Researcher: The target is a DNA-binding protein from Alphaproteobacteria, possibly just one domain of it.

Target sequence: MQDWRAIVGKNIRRIRQQRRMTQEKLAFESELDLTYIGGIERGRRNPSLLAMARIAEALSVPLVKLLAD

Starting minibinder: GPPPGNKKENAKKAKIEQKQLDKLAKPINKLIKKVKKANKKEKKVLLAQVRGYVVQANKVLLKGHMEKPQREKAKAKVRKFVNFYAKEDLALQ

Structure prediction before any mutation:
Amino acid sequence: MQDWRAIVGKNIRRIRQQRRMTQEKLAFESELDLTYIGGIERGRRNPSLLAMARIAEALSVPLVKLLAD
Amino acid sequence: GPPPGNKKENAKKAKIEQKQLDKLAKPINKLIKKVKKANKKEKKVLLAQVRGYVVQANKVLLKGHMEKPQREKAKAKVRKFVNFYAKEDLALQ
Repeated sequence: MQDWRAIVGKNIRRIRQQRRMTQEKLAFESELDLTYIGGIERGRRNPSLLAMARIAEALSVPLVKLLAD
Repeated sequence: GPPPGNKKENAKKAKIEQKQLDKLAKPINKLIKKVKKANKKEKKVLLAQVRGYVVQANKVLLKGHMEKPQREKAKAKVRKFVNFYAKEDLALQ
């Protein structure tokens, strides 16, 4: 079974770091709680579709980039 | 936008949120001045404090009772602090 929480978390962290963006800035720009962002990146939380859309917009990538394996 | 409901109650909450942000700005600005003068070791300690205030400011914005003009103005001020923290934190890594 593929762990989509881990895949999404790794993708968000990688793209955020490519953008030279801190977790604090990502939380601010996505209008999400910092603890929630941190948990998503560590693969410990299952982000809602709306949360993923906000994160993708804040990172300036299509939503599908967060799902890419 | 602010949640639907009692317009007067939302306005009261928006005023409280603005007050909370105004109270946070003073210690953040004070710390920013100290960070600009600090060596690498001192910056780590000071930036941890800046981070704490920036996180609190963002939590206030997430409460969401401000109307769009007030909210965008408040966000612009907080964004300056978020960007300062991000720049200095990444520079120390």

Modeller: All structures and outcomes here are computed predictions, untested by experiment.

Researcher: The binder's Asn58, in helix 2, rests against the target's Phe28. Does N58E make a better binder in the predictions?

Modeller: No, a far worse one, with no reliable bound arrangement. A negative charge is probably unwelcome beside an aromatic ring on an already acidic surface. The starting design remains the current lead.

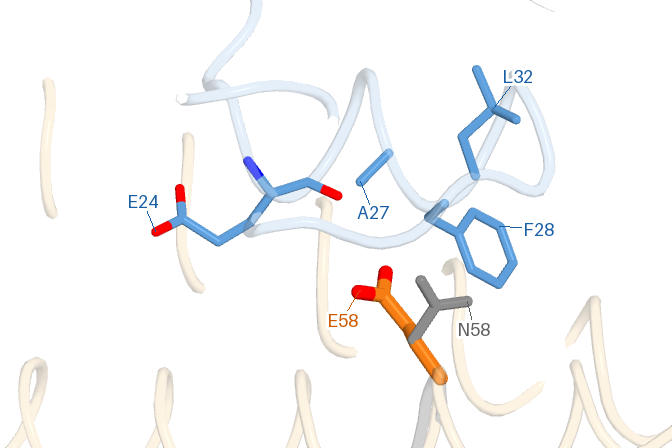
N58E overlaid on the earlier design's pose near Glu24, Ala27, Phe28 and Leu32, with the old side chain gray, the new one orange and target residues blue. These views use one predicted model apiece and draw its polar contacts as dashes; a bond that most other predictions lack is treated as absent in the text.

Researcher: Val82, in the binder's helix 3, contacts the target's Lys25 and Phe28. Is V82L a predicted upgrade?

Modeller: No, it's a large downgrade. Leucine keeps Phe28 but trades Lys25 for the target's Glu24. The binder's Tyr85 loses Glu24, and its Ala86 and Leu90 lose the target's Thr22, suggesting that the longer side chain displaces helix 3.

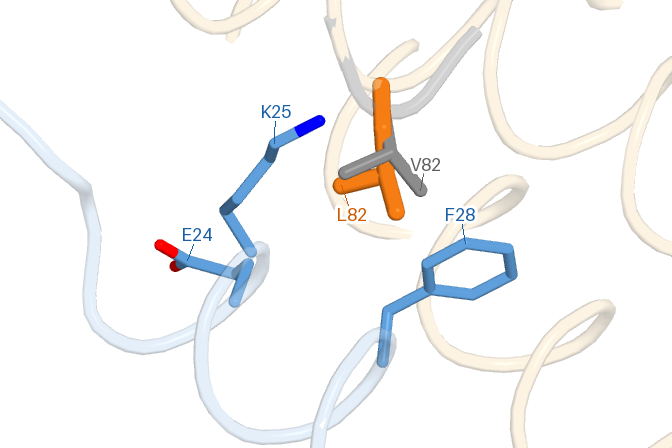
V82L with the target's Glu24, Lys25 and Phe28.

Researcher: The binder's Val55, in helix 2, only grazes the target's Glu24 and Leu34. Is modelled binding preserved with V55I?

Modeller: Yes, essentially preserved. Isoleucine settles against Leu34, but the added hydrophobic contact brings no clear benefit, so the current lead keeps valine.

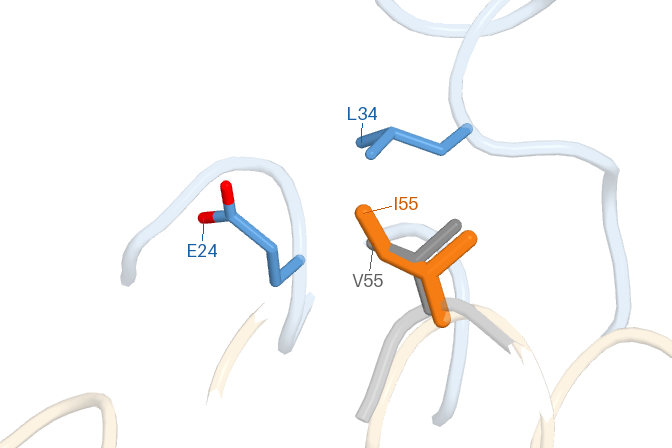
V55I with the target's Glu24 and Leu34.

Researcher: Arg79, in the binder's helix 3, lies against the target's Phe28 and forms a salt bridge with its Glu29. Say whether R79T raises predicted binding.

Modeller: It doesn't; it lowers it sharply, leaving no dependable placement on the target. Threonine presumably lacks both the reach to cover the ring and the charge to pair with Glu29.

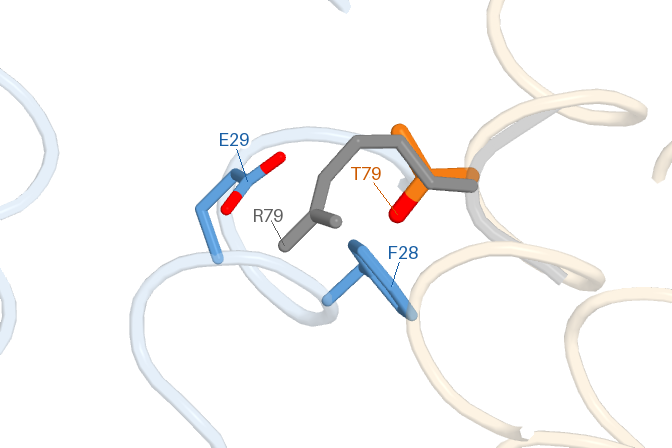
R79T overlaid on the earlier design's pose, with the target's Phe28 and Glu29.

Researcher: The binder's Asn83, in helix 3, hydrogen-bonds to the target's Lys25. If I order N83F, should I expect better or worse binding?

Modeller: Worse; predicted binding drops steeply, and the binder's position becomes uncertain. Phenylalanine cannot accept that hydrogen bond, and its bulk may fit poorly among charged neighbours.

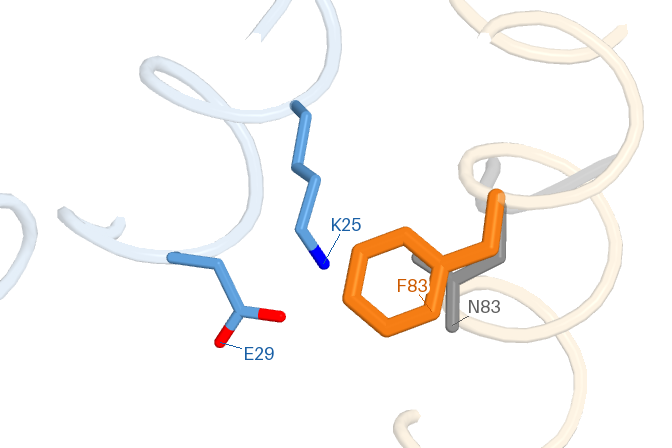
N83F overlaid on the earlier design's pose, with the target's Lys25 and Glu29.

Researcher: Lys59, in the binder's helix 2, just brushes the target's Asp33. Does K59E gain or lose computed affinity?

Modeller: It loses affinity in the prediction. The glutamate makes no lasting contact with the target. Reversing the charge probably turns a loose attraction to Asp33 into repulsion.

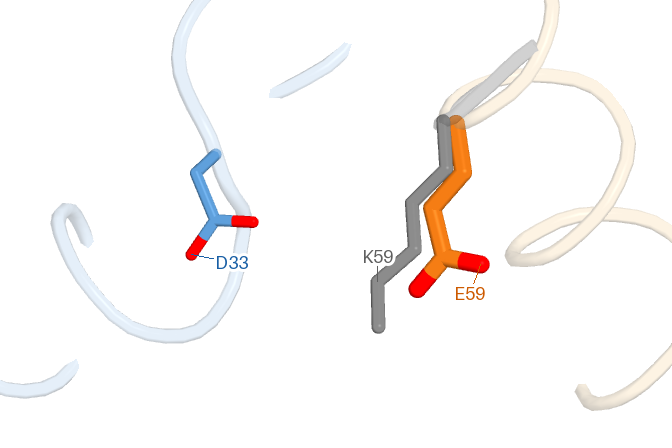
K59E with the target's Asp33.

Researcher: Back to the binder's Asn58, beside the target's Phe28. Does N58M make a better binder, as modelled?

Modeller: Yes, it does. Methionine contacts the target's Ala27 as well as Phe28. Its flexible, uncharged chain likely suits this hydrophobic patch better than asparagine or glutamate. The gain comes even though the binder's Arg79 now sits near the target's like-charged Lys25, and the binder's Arg51 loses its packing against the target's Glu24 while keeping their salt bridge. This variant becomes the current lead.

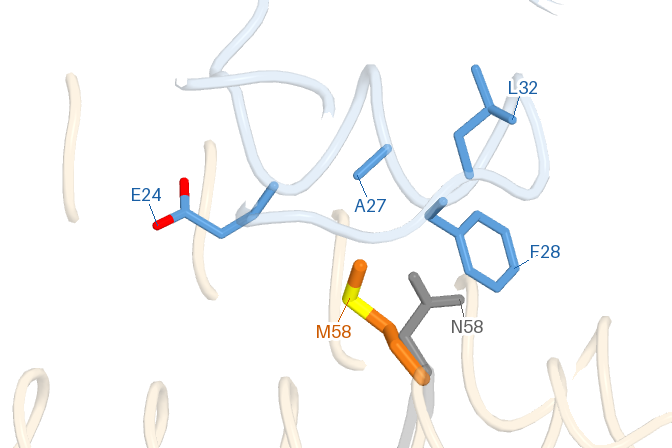
N58M with the target's Glu24, Ala27, Phe28 and Leu32.

Researcher: The binder's Ala86, in helix 3, touches Thr22 in a target loop. Is A86Y a predicted upgrade over the current lead?

Modeller: No, it's a severe downgrade, and no convincing complex emerges. A broad, rigid ring may be hard to accommodate so close to the loop.

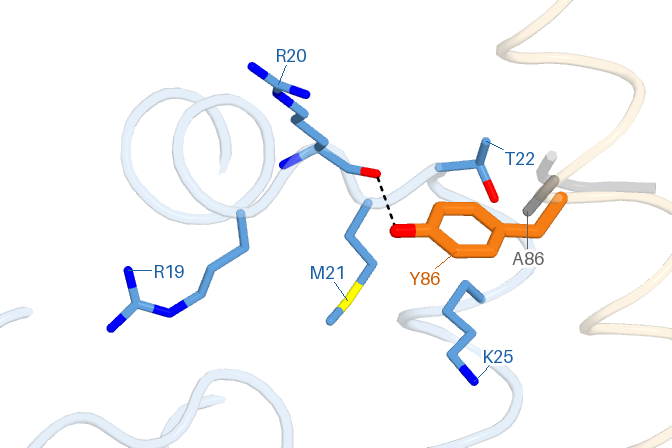
A86Y with the target's Arg19, Arg20, Met21, Thr22 and Lys25.

Researcher: In the current lead, Leu61 of helix 2 makes only slight contact with the target's Phe28. Is predicted binding preserved with L61K?

Modeller: No, it's greatly reduced. Lysine lies against Phe28 and even forms a salt bridge with the target's Glu31, so the contacts don't explain the loss. One possibility is the cost of partly burying a charge where leucine sat.

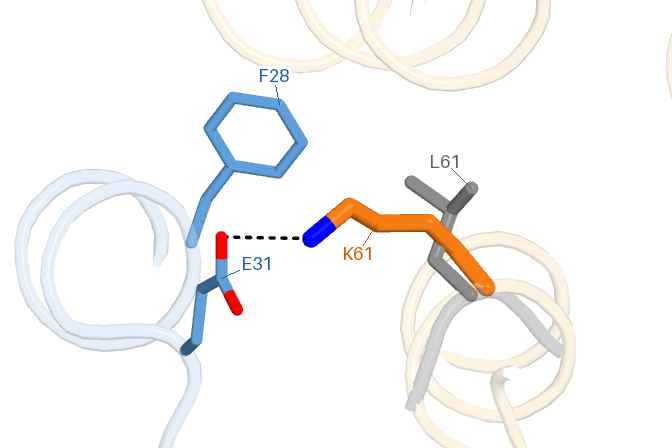
L61K with the target's Phe28 and Glu31.

Researcher: The binder's Met58 covers the target's Ala27 and Phe28. Say whether M58Y raises modelled binding.

Modeller: It doesn't; it lowers it drastically, with no trustworthy binding geometry. Tyrosine is probably too wide and stiff for a space that methionine can bend into. Methionine stays.

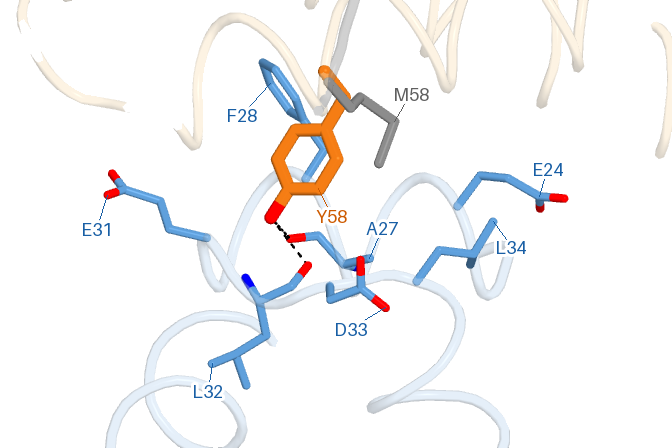
M58Y with target residues including Ala27, Phe28, Leu32 and Leu34.

Researcher: Tyr85, in the binder's helix 3, leans on the target's Glu24. Would you expect Y85M to bind better or worse than the current lead?

Modeller: Worse; predicted binding drops. Methionine still reaches Glu24, but the binder's Val55, which contacts the target's Leu34 in the current lead, loses it, and the binder's Leu90 loses the target's Thr22. The ring may help seat both helices.

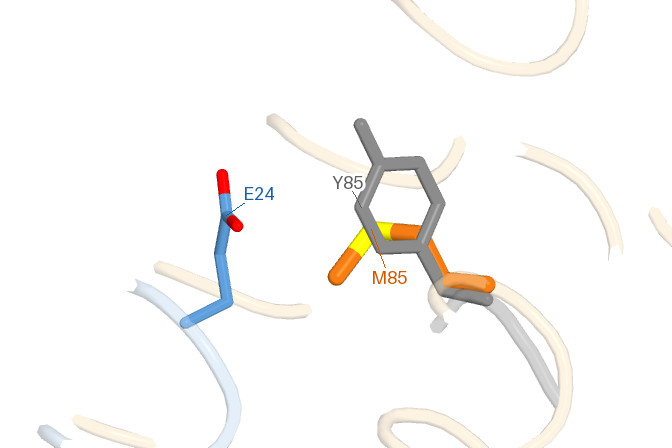
Y85M with the target's Glu24.

Researcher: The binder's Leu90, late in helix 3, sits against the target's Arg20 and Thr22. Does L90R gain or lose predicted affinity?

Modeller: It loses affinity in the model. Arginine still touches Arg20 and hydrogen-bonds to its backbone, but gives up Thr22. The new bond apparently cannot offset the lost packing and the proximity of two positive charges.

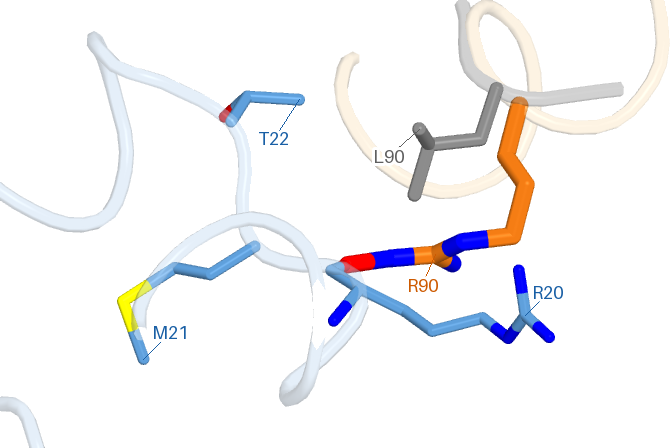
L90R with the target's Arg20, Met21 and Thr22.

Researcher: Arg51, in the binder's helix 2, forms a salt bridge with the target's Glu24. Does R51K make a better predicted binder?

Modeller: No, a much worse one. Lysine keeps the salt bridge and lies against Glu24, while the binder's Val55 loses the target's Leu34. That hardly accounts for so large a fall. Arginine's broad, flat charged group may hold a geometry that lysine cannot.

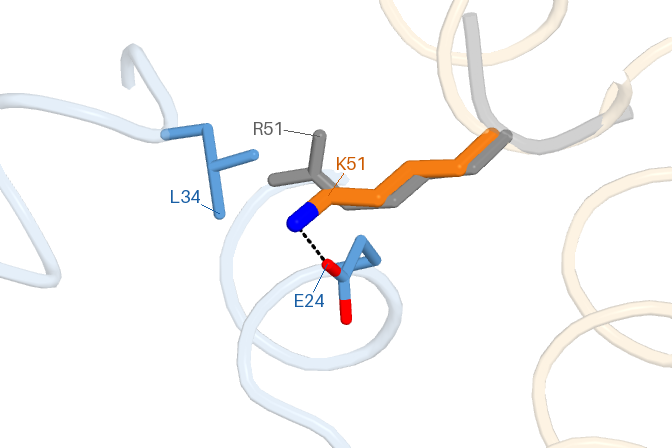
R51K with the target's Glu24 and Leu34.

Researcher: Returning to the binder's Tyr85, against the target's Glu24, is Y85A a computed upgrade?

Modeller: No, it's a downgrade. Alanine has no consistent target contact, and the binder's Leu90 again loses the target's Thr22. The binder's Arg79 is no longer close to the target's Lys25, but that relief seems insufficient. Like the methionine variant, this points to a supporting role for the ring.

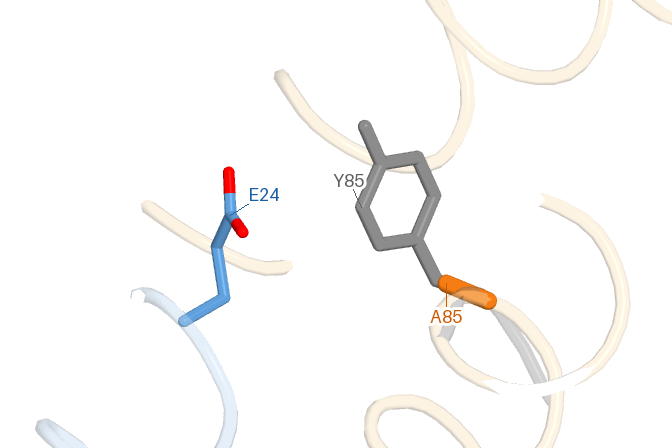
Y85A with the target's Glu24.

Researcher: In the current lead, Arg71 of helix 3 has a salt bridge to the target's Glu31. Is predicted binding preserved with R71Y?

Modeller: Yes, essentially preserved. Tyrosine hydrogen-bonds to Glu31 instead, so a neutral donor seems enough here, perhaps because the binder's Lys75 also pairs with that glutamate. With no clear gain, arginine stays.

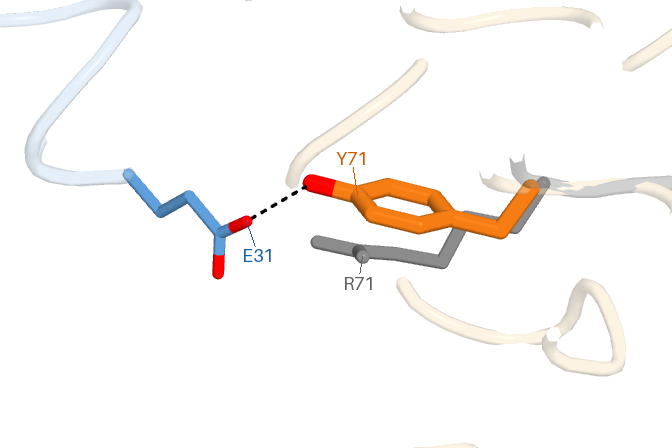
R71Y with the target's Glu31.

Researcher: The binder's Ala86 still touches the target's Thr22. Say whether A86E raises predicted binding.

Modeller: It does. Glutamate nestles against the target's Met21, Thr22 and Lys25, and hydrogen-bonds to both the backbone and the side chain of Thr22. Slimmer and more flexible than tyrosine, it probably fits the loop while supplying acceptors that alanine lacks, and the nearby positive charges may help. The current lead now carries N58M/A86E.

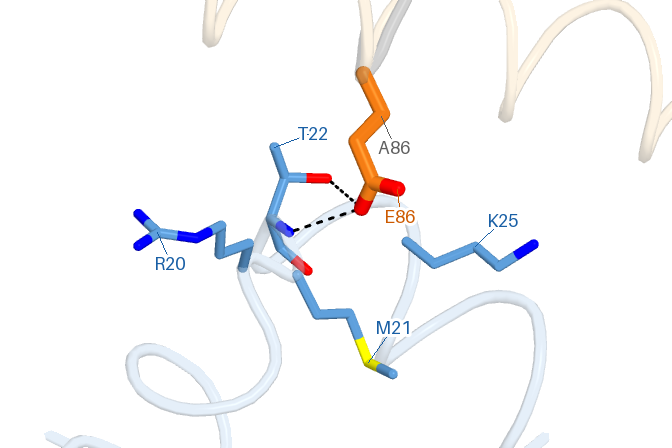
A86E with the target's Arg20, Met21, Thr22 and Lys25.

Researcher: The binder's Arg79 still spans the target's Phe28 and Glu29. Before I order R79I, is it expected to bind better or worse?

Modeller: Worse; predicted binding falls heavily, and no well-defined complex appears. Isoleucine is hydrophobic but, like threonine, short, branched and neutral. The position likely needs arginine's length, its charge or both.

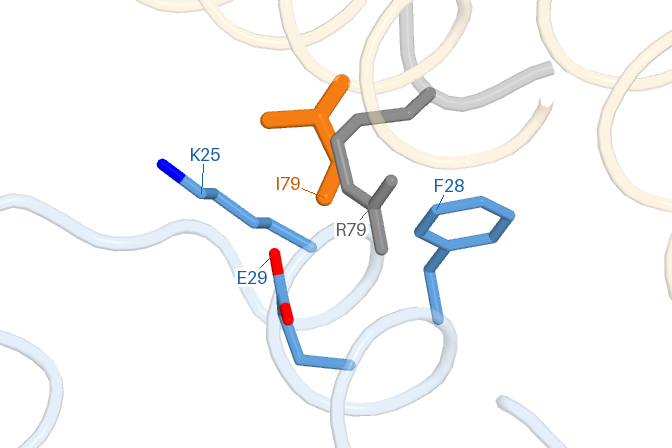
R79I with the target's Lys25, Phe28 and Glu29.

Researcher: The binder's Glu86 hydrogen-bonds to the target's Thr22 and touches its Met21 and Lys25. Does E86K gain or lose modelled affinity?

Modeller: It loses a great deal in the prediction, and the binder cannot be placed with confidence. Lysine cannot accept those hydrogen bonds and probably repels the target's Lys25 and Arg20. Glutamate stays.

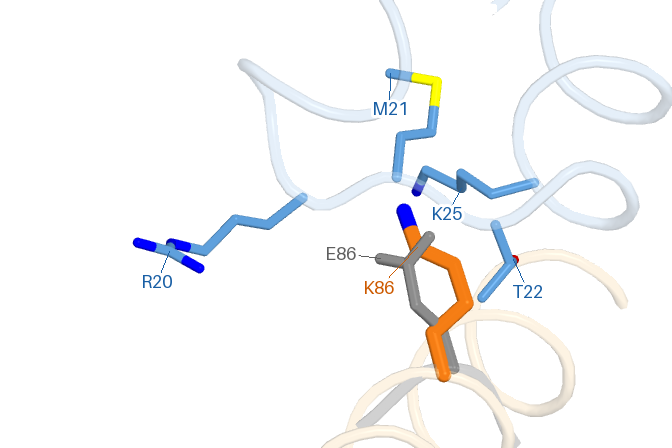
E86K overlaid on the earlier design's pose, with the target's Arg20, Met21, Thr22 and Lys25.

Researcher: Which design comes out best overall?

Modeller: The N58M/A86E variant. It is predicted to bind far better than the starting design, with a confidently modelled interface.

Final sequence: GPPPGNKKENAKKAKIEQKQLDKLAKPINKLIKKVKKANKKEKKVLLAQVRGYVVQAMKVLLKGHMEKPQREKAKAKVRKFVNFYEKEDLALQ

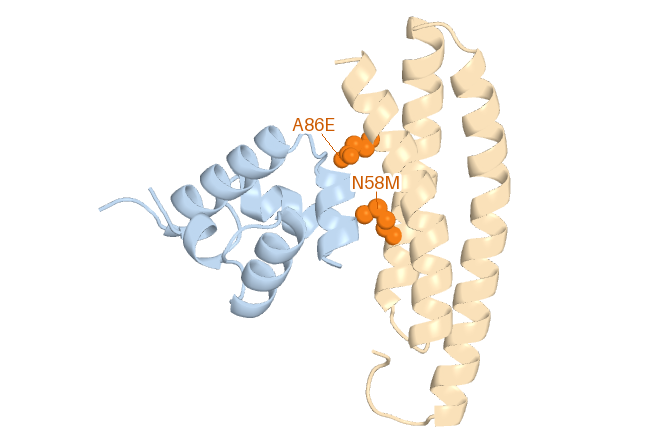
The final complex, with the target pale blue, the binder pale orange and the side chains changed by N58M/A86E as orange spheres.

Researcher: What does this target want from a binder?

Modeller: The predictions favor close, largely hydrophobic cover for the target's Phe28, supplied by the binder's Met58, Leu61, Val78 and Val82 together with the long chains of Lys75 and Arg79. Position 58 does best with a flexible nonpolar side chain, 61 prefers leucine to lysine, and 82 prefers compact valine to leucine.

Around that centre, they favor complementary polar partners: the binder's Arg51 for the target's Glu24, Arg79 for Glu29, Lys75 for Glu31 and Asn83 for Lys25. At the target's Thr22 loop, they favor a flexible hydrogen-bond acceptor, glutamate, at binder position 86, flanked by aromatic Tyr85 and hydrophobic Leu90. Binder positions 55 and 71 tolerate the alternatives tried.

The binder substitutions to avoid, by these predictions, are bulky rings at 58, 83 or 86, negative charge at 58 or 59, positive charge at 61, 86 or 90, short neutral side chains at 79 and loss of the ring at 85. Even lysine for arginine at 51 is costly in the model, so keeping or adding a salt bridge does not by itself make a design better.